User: The target is cytokinin riboside 5'-monophosphate phosphoribohydrolase from Bacteroidota.

Target sequence: MSKKILIYCGSSKGNNPVYEEEVKRLAQELKKHDCSIIFGAGSVGLMGVMADEYLRLGGEVIGVIPSFMEPWEVKHLGIQTCHVTESMHERKQLMAEMADGVIAMPGGFGTFDELFEMLTWKQLDLHQMPIAIFNTAGYYDLLLQQLQHMIQEGFLKERNLTALHVESDAAKLADWMMDYVPEKMEKKWIYRA

Starting minibinder: MSAEEERLARLRRFNNRMRAIVIEQIEKFRRGERYDQSQEDYEMLLSLLRYLNRDIASVARQM

The predicted pose of the binder on its target:
């Protein structure tokens, strides 16, 4: 059964063409492994870039969107599977339930909200999935400095940062994601029917 | 099964599984088996258990 990779990313393309370029490169590298991607079902920004490229390559793209956002979201017309949920909370639960791994690409508050929820759940040992940041053009460098500062100030332990993989090279990130072996192999918290 | 029934069944399965795992982590902490987790982590697990119990009750009322 192919792995499903949960993608968090922005509804904007950012101010540098490198963001779009590297997102496409990541899509190409993930497709070499025939994984599916899961995302928020949007058609704009880096979300749209990732979905468009993955579909162009013949890959499977799975969307998840809450019903209250369907009228306002520019829904991606090309995806074959889109799950509609009743709340933002349910959307996050369903995305996490389906996923075998998580990649955060550049983005804003929504990306950070989703990334940090998964990091918190891993800190609490509620799942063992790989979690990575695609650090295109150093976008996440300031966040990484903030995390180190949290350790220095006693609000985070060094062990907690081992939950997060940071990678700027698309091929290395895709390979790392597929080769990941959890430290604890005992269980996956996400229900499988 | 209707789409609503499938949604509620999925939510029930997710919540029950997560609750079981949260309880397991709480019990490991109480037994001293979680040397890599802090007292703060333990308090977060207790809080999460409370929220999960509310979600389980809410889903049950809709079913």
């Amino acid at each position: 059964m192919s792995k499903k990779i949960l993608i968090y990313c922005g509804s904007s393309k950012g101010n540098n063409p490198v963001y779009e370029e590297e997102v496409k490169r990541l899509a190409q590298e993930l497709k070499k492994h025939d994984c599916s991607i899961i995302f928020g079902a949007g058609s704009v920004g880096l979300m749209g870039v990732m979905a468009d490229e993955y579909l162009r390559l013949g890959g499977e793209v799975i969307g998840v969107i809450p019903s209250f956002m369907e009228p306002w979201e520019v829904k991606h017309l090309g995806i074959q599977t889109c799950h509609v949920t009743e709340s933002m909370h349910e959307r996050k639960q369903l995305m996490a339930e389906m996923a075998d791994g998580v990649i955060a690409m550049p983005g804003g508050f929504g990306t950070f909200d989703e990334l940090f929820e998964m990091l918190t759940w891993k800190q609490l040992d509620l799942h063992q999935m790989p979690i990575a940041i695609f650090n295109t053009a150093g976008y996440y460098d300031l966040l990484l400095q903030q995390l180190q500062h949290m350790i220095q100030e006693g609000f985070l332990k060094e062990r907690n940062l081992t939950a997060l993989h940071v990678e700027s090279d698309a091929a290395k990130l895709a390979d790392w994601m597929m080769d990941y072996v959890p430290e604890k192999m005992e269980k996956k918290w996400i229900y499988r029917a | 099964m209707s789409a609503e029934e499938e949604r509620l069944a999925r939510l029930r399965r997710f919540n029950n599984r997560m609750r079981a795992i949260v309880i397991e982590q709480i019990e490991k902490f109480r037994r001293g088996e979680r040397y890599d987790q802090s007292q703060e982590d333990y308090e977060m697990l207790l809080s999460l258990l409370r929220y999960l119990n509310r979600d389980i009750a809410s889903v049950a009322r809709q079913m």

All structures and binding effects discussed here are computed predictions, not measurements. What does the first step, L45M in the binder's second helix, do?

Reply: It scores below the starting design. L45 rests against the target's L124, but with methionine the model cannot place the binder reliably, so there are no new contacts to compare. A branched leucine may fit this hydrophobic spot better than a longer, flexible chain. The start remains the template, the best design so far, on which the next mutation is made.

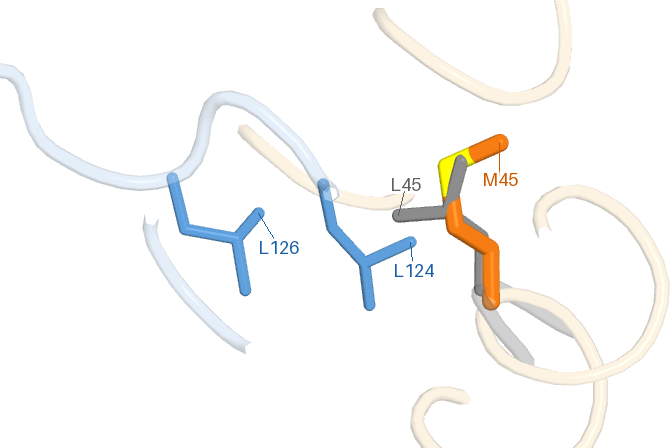
L45M near target L124 and L126, with the old side chain in gray, the new one in orange and target residues in blue. Throughout, dashed lines are the polar contacts of just the one model drawn; the text follows the consensus of the predictions, so the two can differ.

User: What about R34K, in the binder's loop?

Reply: It scores about level with the template, so R34 stays. Arginine lies against the target's D125 and forms a salt bridge with it. Lysine gives up the packing but keeps the bridge, and both sit near the like-charged target K184. Binder Q37 gains hydrogen bonds to target D125 and the Q123 backbone. Either positive side chain seems to serve.

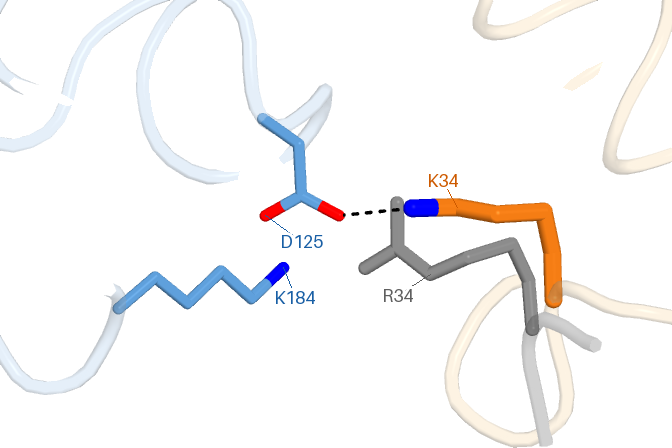
R34K with target D125 and K184.

User: How does Y51Q in the second helix fare?

Reply: It is expected to help, and this design becomes the template. Tyrosine has no consistent partner, whereas the smaller glutamine settles against the target's H89. Elsewhere, binder R10 gains a salt bridge to target E97 and contact with M98, binder R7 shifts its packing from target E86 and E90 to T85, and binder D36 stops leaning on target R159. The benefit may come partly from these wider adjustments.

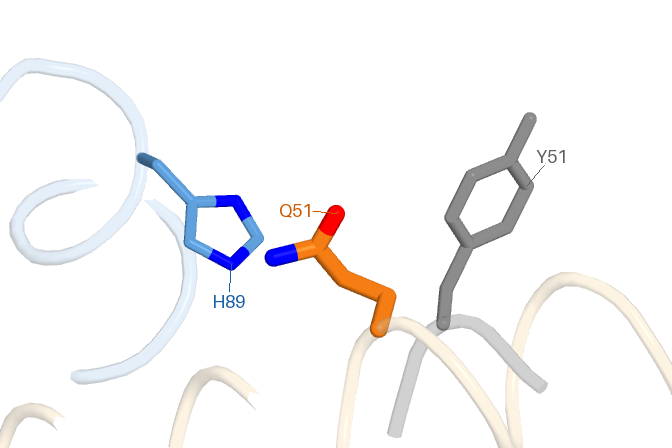
Y51Q beside target H89.

User: And Q25V, in the first helix?

Reply: By the model, this variant is less likely to bind, and Q25 is kept. Both side chains only graze the target's L124, D125 and L126, so local contacts don't explain the drop. Farther away, binder R10 loses packing against target E97 and M98, and binder L11 against target Q93, while binder R7 regains it with target E86.

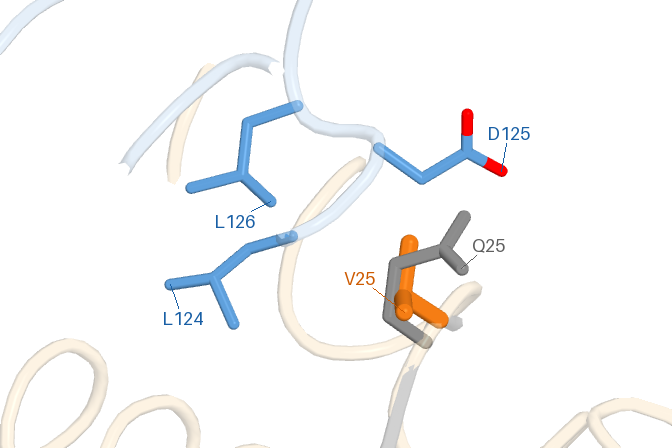
Q25V with target L124, D125 and L126.

User: What happens with V22F, on the same helix?

Reply: It scores far below the template and is dropped. Valine sits against the target's L126, while the phenylalanine variant yields no trustworthy arrangement of the complex. A plausible reading is that the aromatic ring needs more room than this site offers.

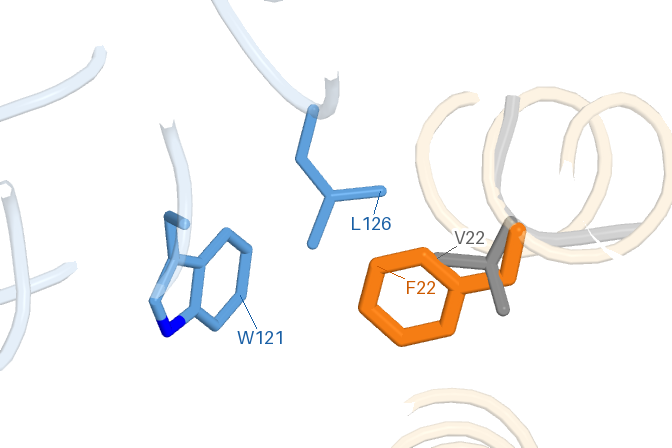
V22F near target W121 and L126.

User: And V22T at that position?

Reply: Threonine scores above the template and is carried forward. It is about the size of valine, with a hydroxyl replacing a methyl, and only brushes the target's L126. Binder R10 also loses contact with target M98, and binder Q51 with target H89. Together with V22F, this suggests that a small side chain suits the position, though the contacts don't explain threonine's advantage.

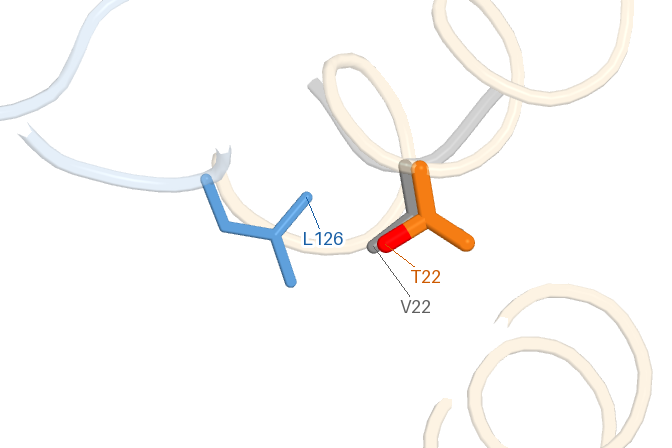
V22T beside target L126.

User: What does R10M, earlier in the first helix, do?

Reply: The model makes this design more likely to bind, so M10 joins the template. Arginine lies along the target's L94 and E97, pairing with the glutamate's charge. Methionine instead nestles among target H83, L94 and M98, while binder R17 takes up a salt bridge to E97. A flexible, nonpolar chain probably suits this largely hydrophobic patch, especially with another residue supplying the charge.

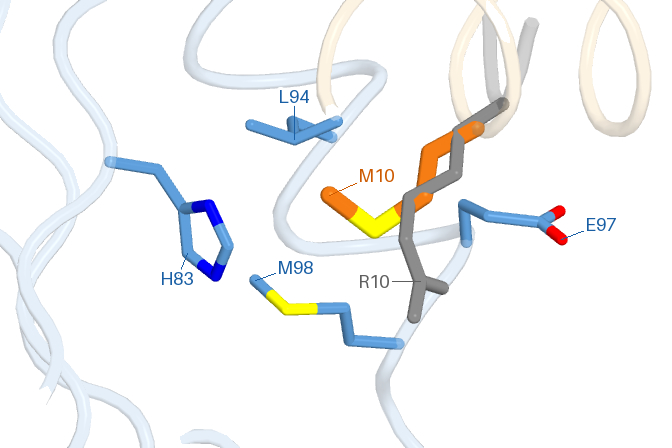
R10M with target H83, L94, E97 and M98.

User: How about L11Q, next door?

Reply: That mutation is expected to hurt, and L11 stays. Leucine touches the target's E90 and L94. Glutamine still meets E90 and hydrogen-bonds to its backbone, but loses L94. Among other shifts, binder F14 loses contact with target A96, and binder R7 its salt bridge to target E86. The new hydrogen bond apparently does not repay the lost hydrophobic packing.

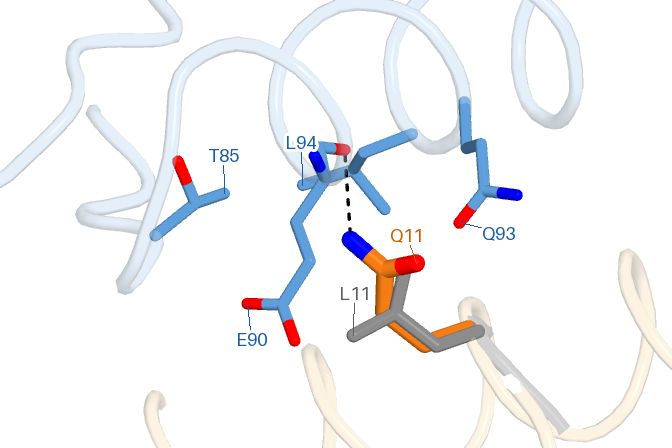
L11Q among target T85, E90, Q93 and L94.

User: The next step pairs I21Q in the first helix with S38D in the loop. What is the result?

Reply: The pair scores above the template, and both mutations are kept. Q21 rests on the target's L126, as isoleucine does. S38 has no lasting target contact, whereas the negatively charged D38 forms a salt bridge with target K157. Binder Y35 also gains contact with target K187. The charge pair is a plausible contributor, but neither mutation is tried alone, so neither can take the credit.

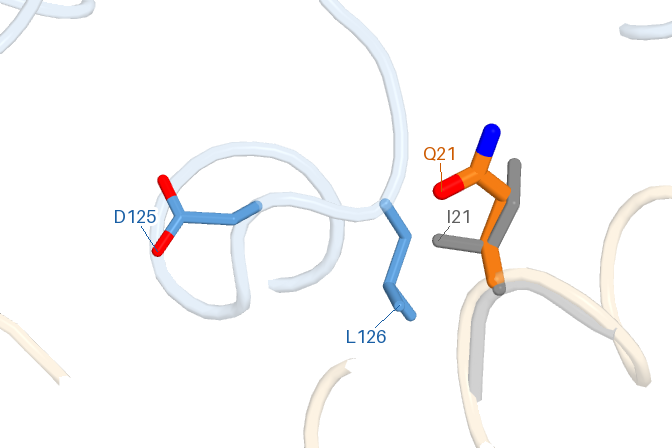
I21Q with target D125 and L126.

User: What comes of Y35P in the loop?

Reply: It is expected to hurt a great deal, so the template keeps Y35. Tyrosine lies against the target's R159, M185 and K187, whose long side chains offer surface to a ring. Proline finds no stable partner. Nearby, binder Q25 loses its contact with target D125, and binder R34 its hydrogen bond to the target's L124 backbone. Besides removing the aromatic ring, proline restricts the backbone and may reshape the loop.

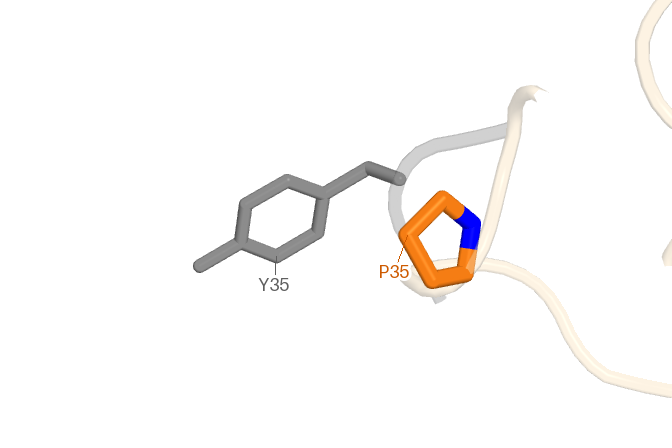
Y35P, with the old binder laid onto the new pose and no target residue close enough to draw.

User: What does R34K do on the current template?

Reply: Predicted binding is again essentially unchanged, and R34 remains. Lysine preserves the salt bridge to the target's D125 but lacks arginine's hydrogen bond to the L124 backbone. Binder Y35 loses target K187, and binder D36 its salt bridge to target K157. These losses appear tolerable in this setting.

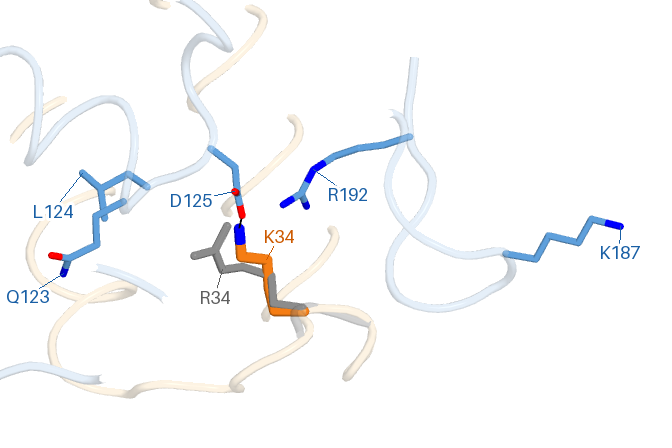
R34K with target Q123, L124, D125, K187 and R192.

User: And R34N?

Reply: Asparagine scores below the template and is not adopted. Shorter and neutral, it holds neither the salt bridge to target D125 nor the bond to the L124 backbone, although binder Q37 picks up the latter. Binder Y35 also slips off target R159 and K187. Since lysine is tolerated, length and positive charge are probably what count here.

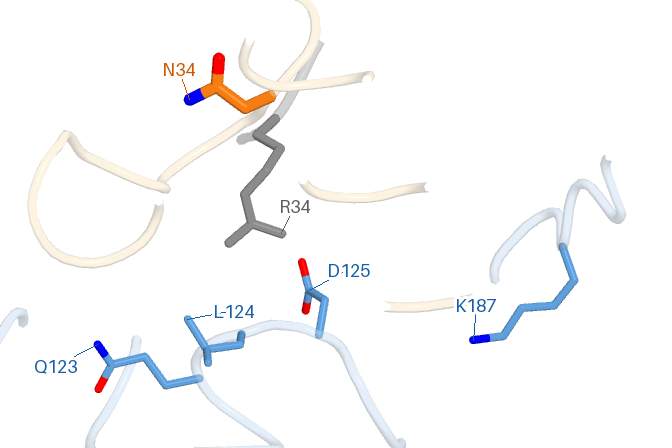
R34N near target Q123, L124, D125 and K187.

User: Back in the first helix, how does Q25K do?

Reply: It leaves the design less likely to bind, by the model, so the template is unchanged. Glutamine here leans on the target's D125. Lysine reaches target L124, D125, L126 and W189, with a salt bridge to D125 and a hydrogen bond to its backbone. However, binder R34 loses its own bridge to D125 and its bond to the L124 backbone, and binder Q21 comes off L126. Lysine may be competing with R34, so a better-connected residue need not make a better interface.

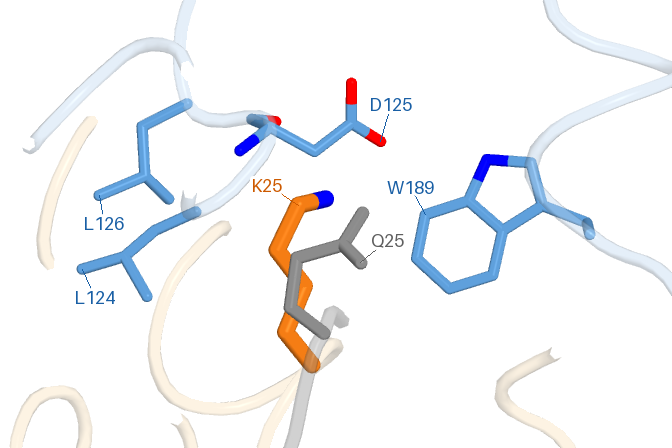
Q25K with target L124, D125, L126 and W189.

User: What about Q25M?

Reply: This variant scores far below the template and is set aside. Methionine touches target D125 just as glutamine does, so the direct contact doesn't explain such a large fall. Binder R34 loses its bond to the target's L124 backbone, and binder Y35 its packing against target R159 and K187. With valine and lysine also scoring lower, a neutral polar side chain may be best at leaving the surrounding contacts in place.

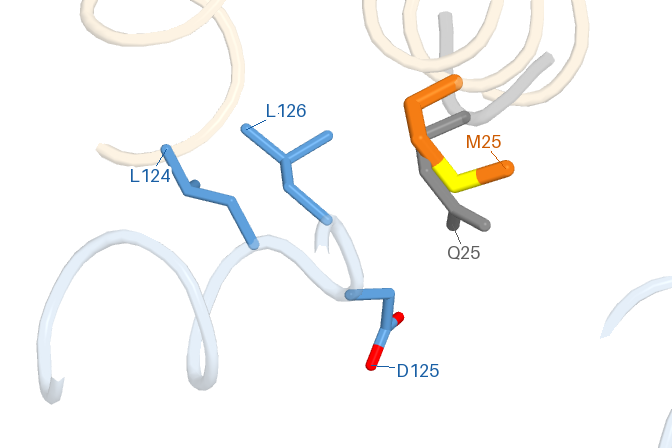
Q25M beside target L124, D125 and L126.

User: And D41T, in the second helix?

Reply: It is expected to hurt, and D41 is retained. Aspartate hydrogen-bonds to the target's Q123 and rests against L124, while threonine loses that bond and only skims L124. The binder's loop shifts too: R34 and Y35 gain hydrogen bonds to the target's Q123 backbone, but binder D36 and D38 lose their salt bridges to target K157. The carboxylate may help keep this region aligned.

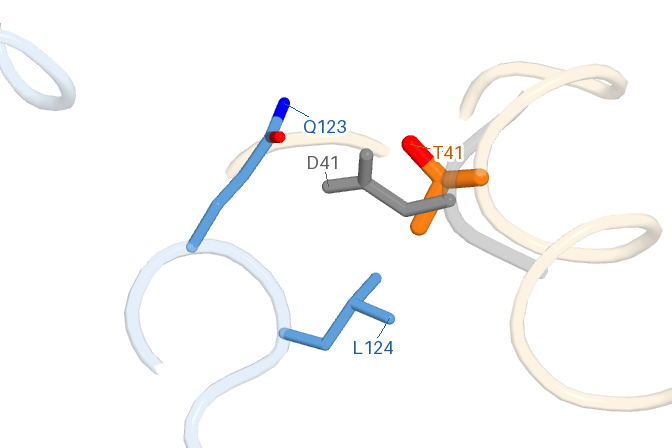
D41T with target Q123 and L124.

User: Which design is best overall, and what does this target want from a binder?

Reply: The best carries R10M, I21Q, V22T, S38D and Y51Q. It scores far above the start, and its interface is predicted with confidence.

Final sequence: MSAEEERLAMLRRFNNRMRAQTIEQIEKFRRGERYDQDQEDYEMLLSLLRQLNRDIASVARQM

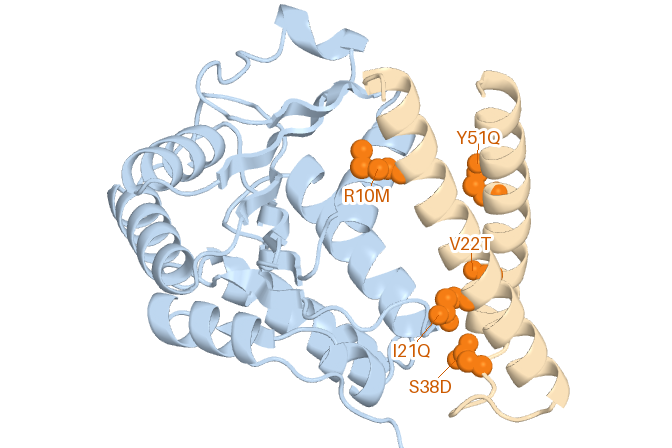
The final complex, with the target in pale blue, the binder in pale orange and side chains that differ from the start as orange spheres.

On the binder's first helix, the predictions favor nonpolar M10 and L11 against the target patch around L94, a small residue such as T22 near target L126, and glutamine at 25 beside target D125. Binder F14 and M18 meet target W121, and binder R7, R13 and R17 pair with target E90 or E97, though no mutation tests those positions.

In the binder's loop, they favor a long, positive side chain at 34 for target D125, and tyrosine at 35 against target R159, M185 and K187. Acidic D38 faces target K157, with its benefit seen only alongside binder Q21. On the second helix, they favor D41 for target Q123, L45 for target L124, and Q51 by target H89.

The predictions argue most strongly against a bulky ring at binder position 22, methionine at 25 and proline at 35. They also disfavor trading hydrophobic packing for a polar contact at 11, removing the charge at 34 or 41, and adding a charge at 25 that displaces an existing salt bridge.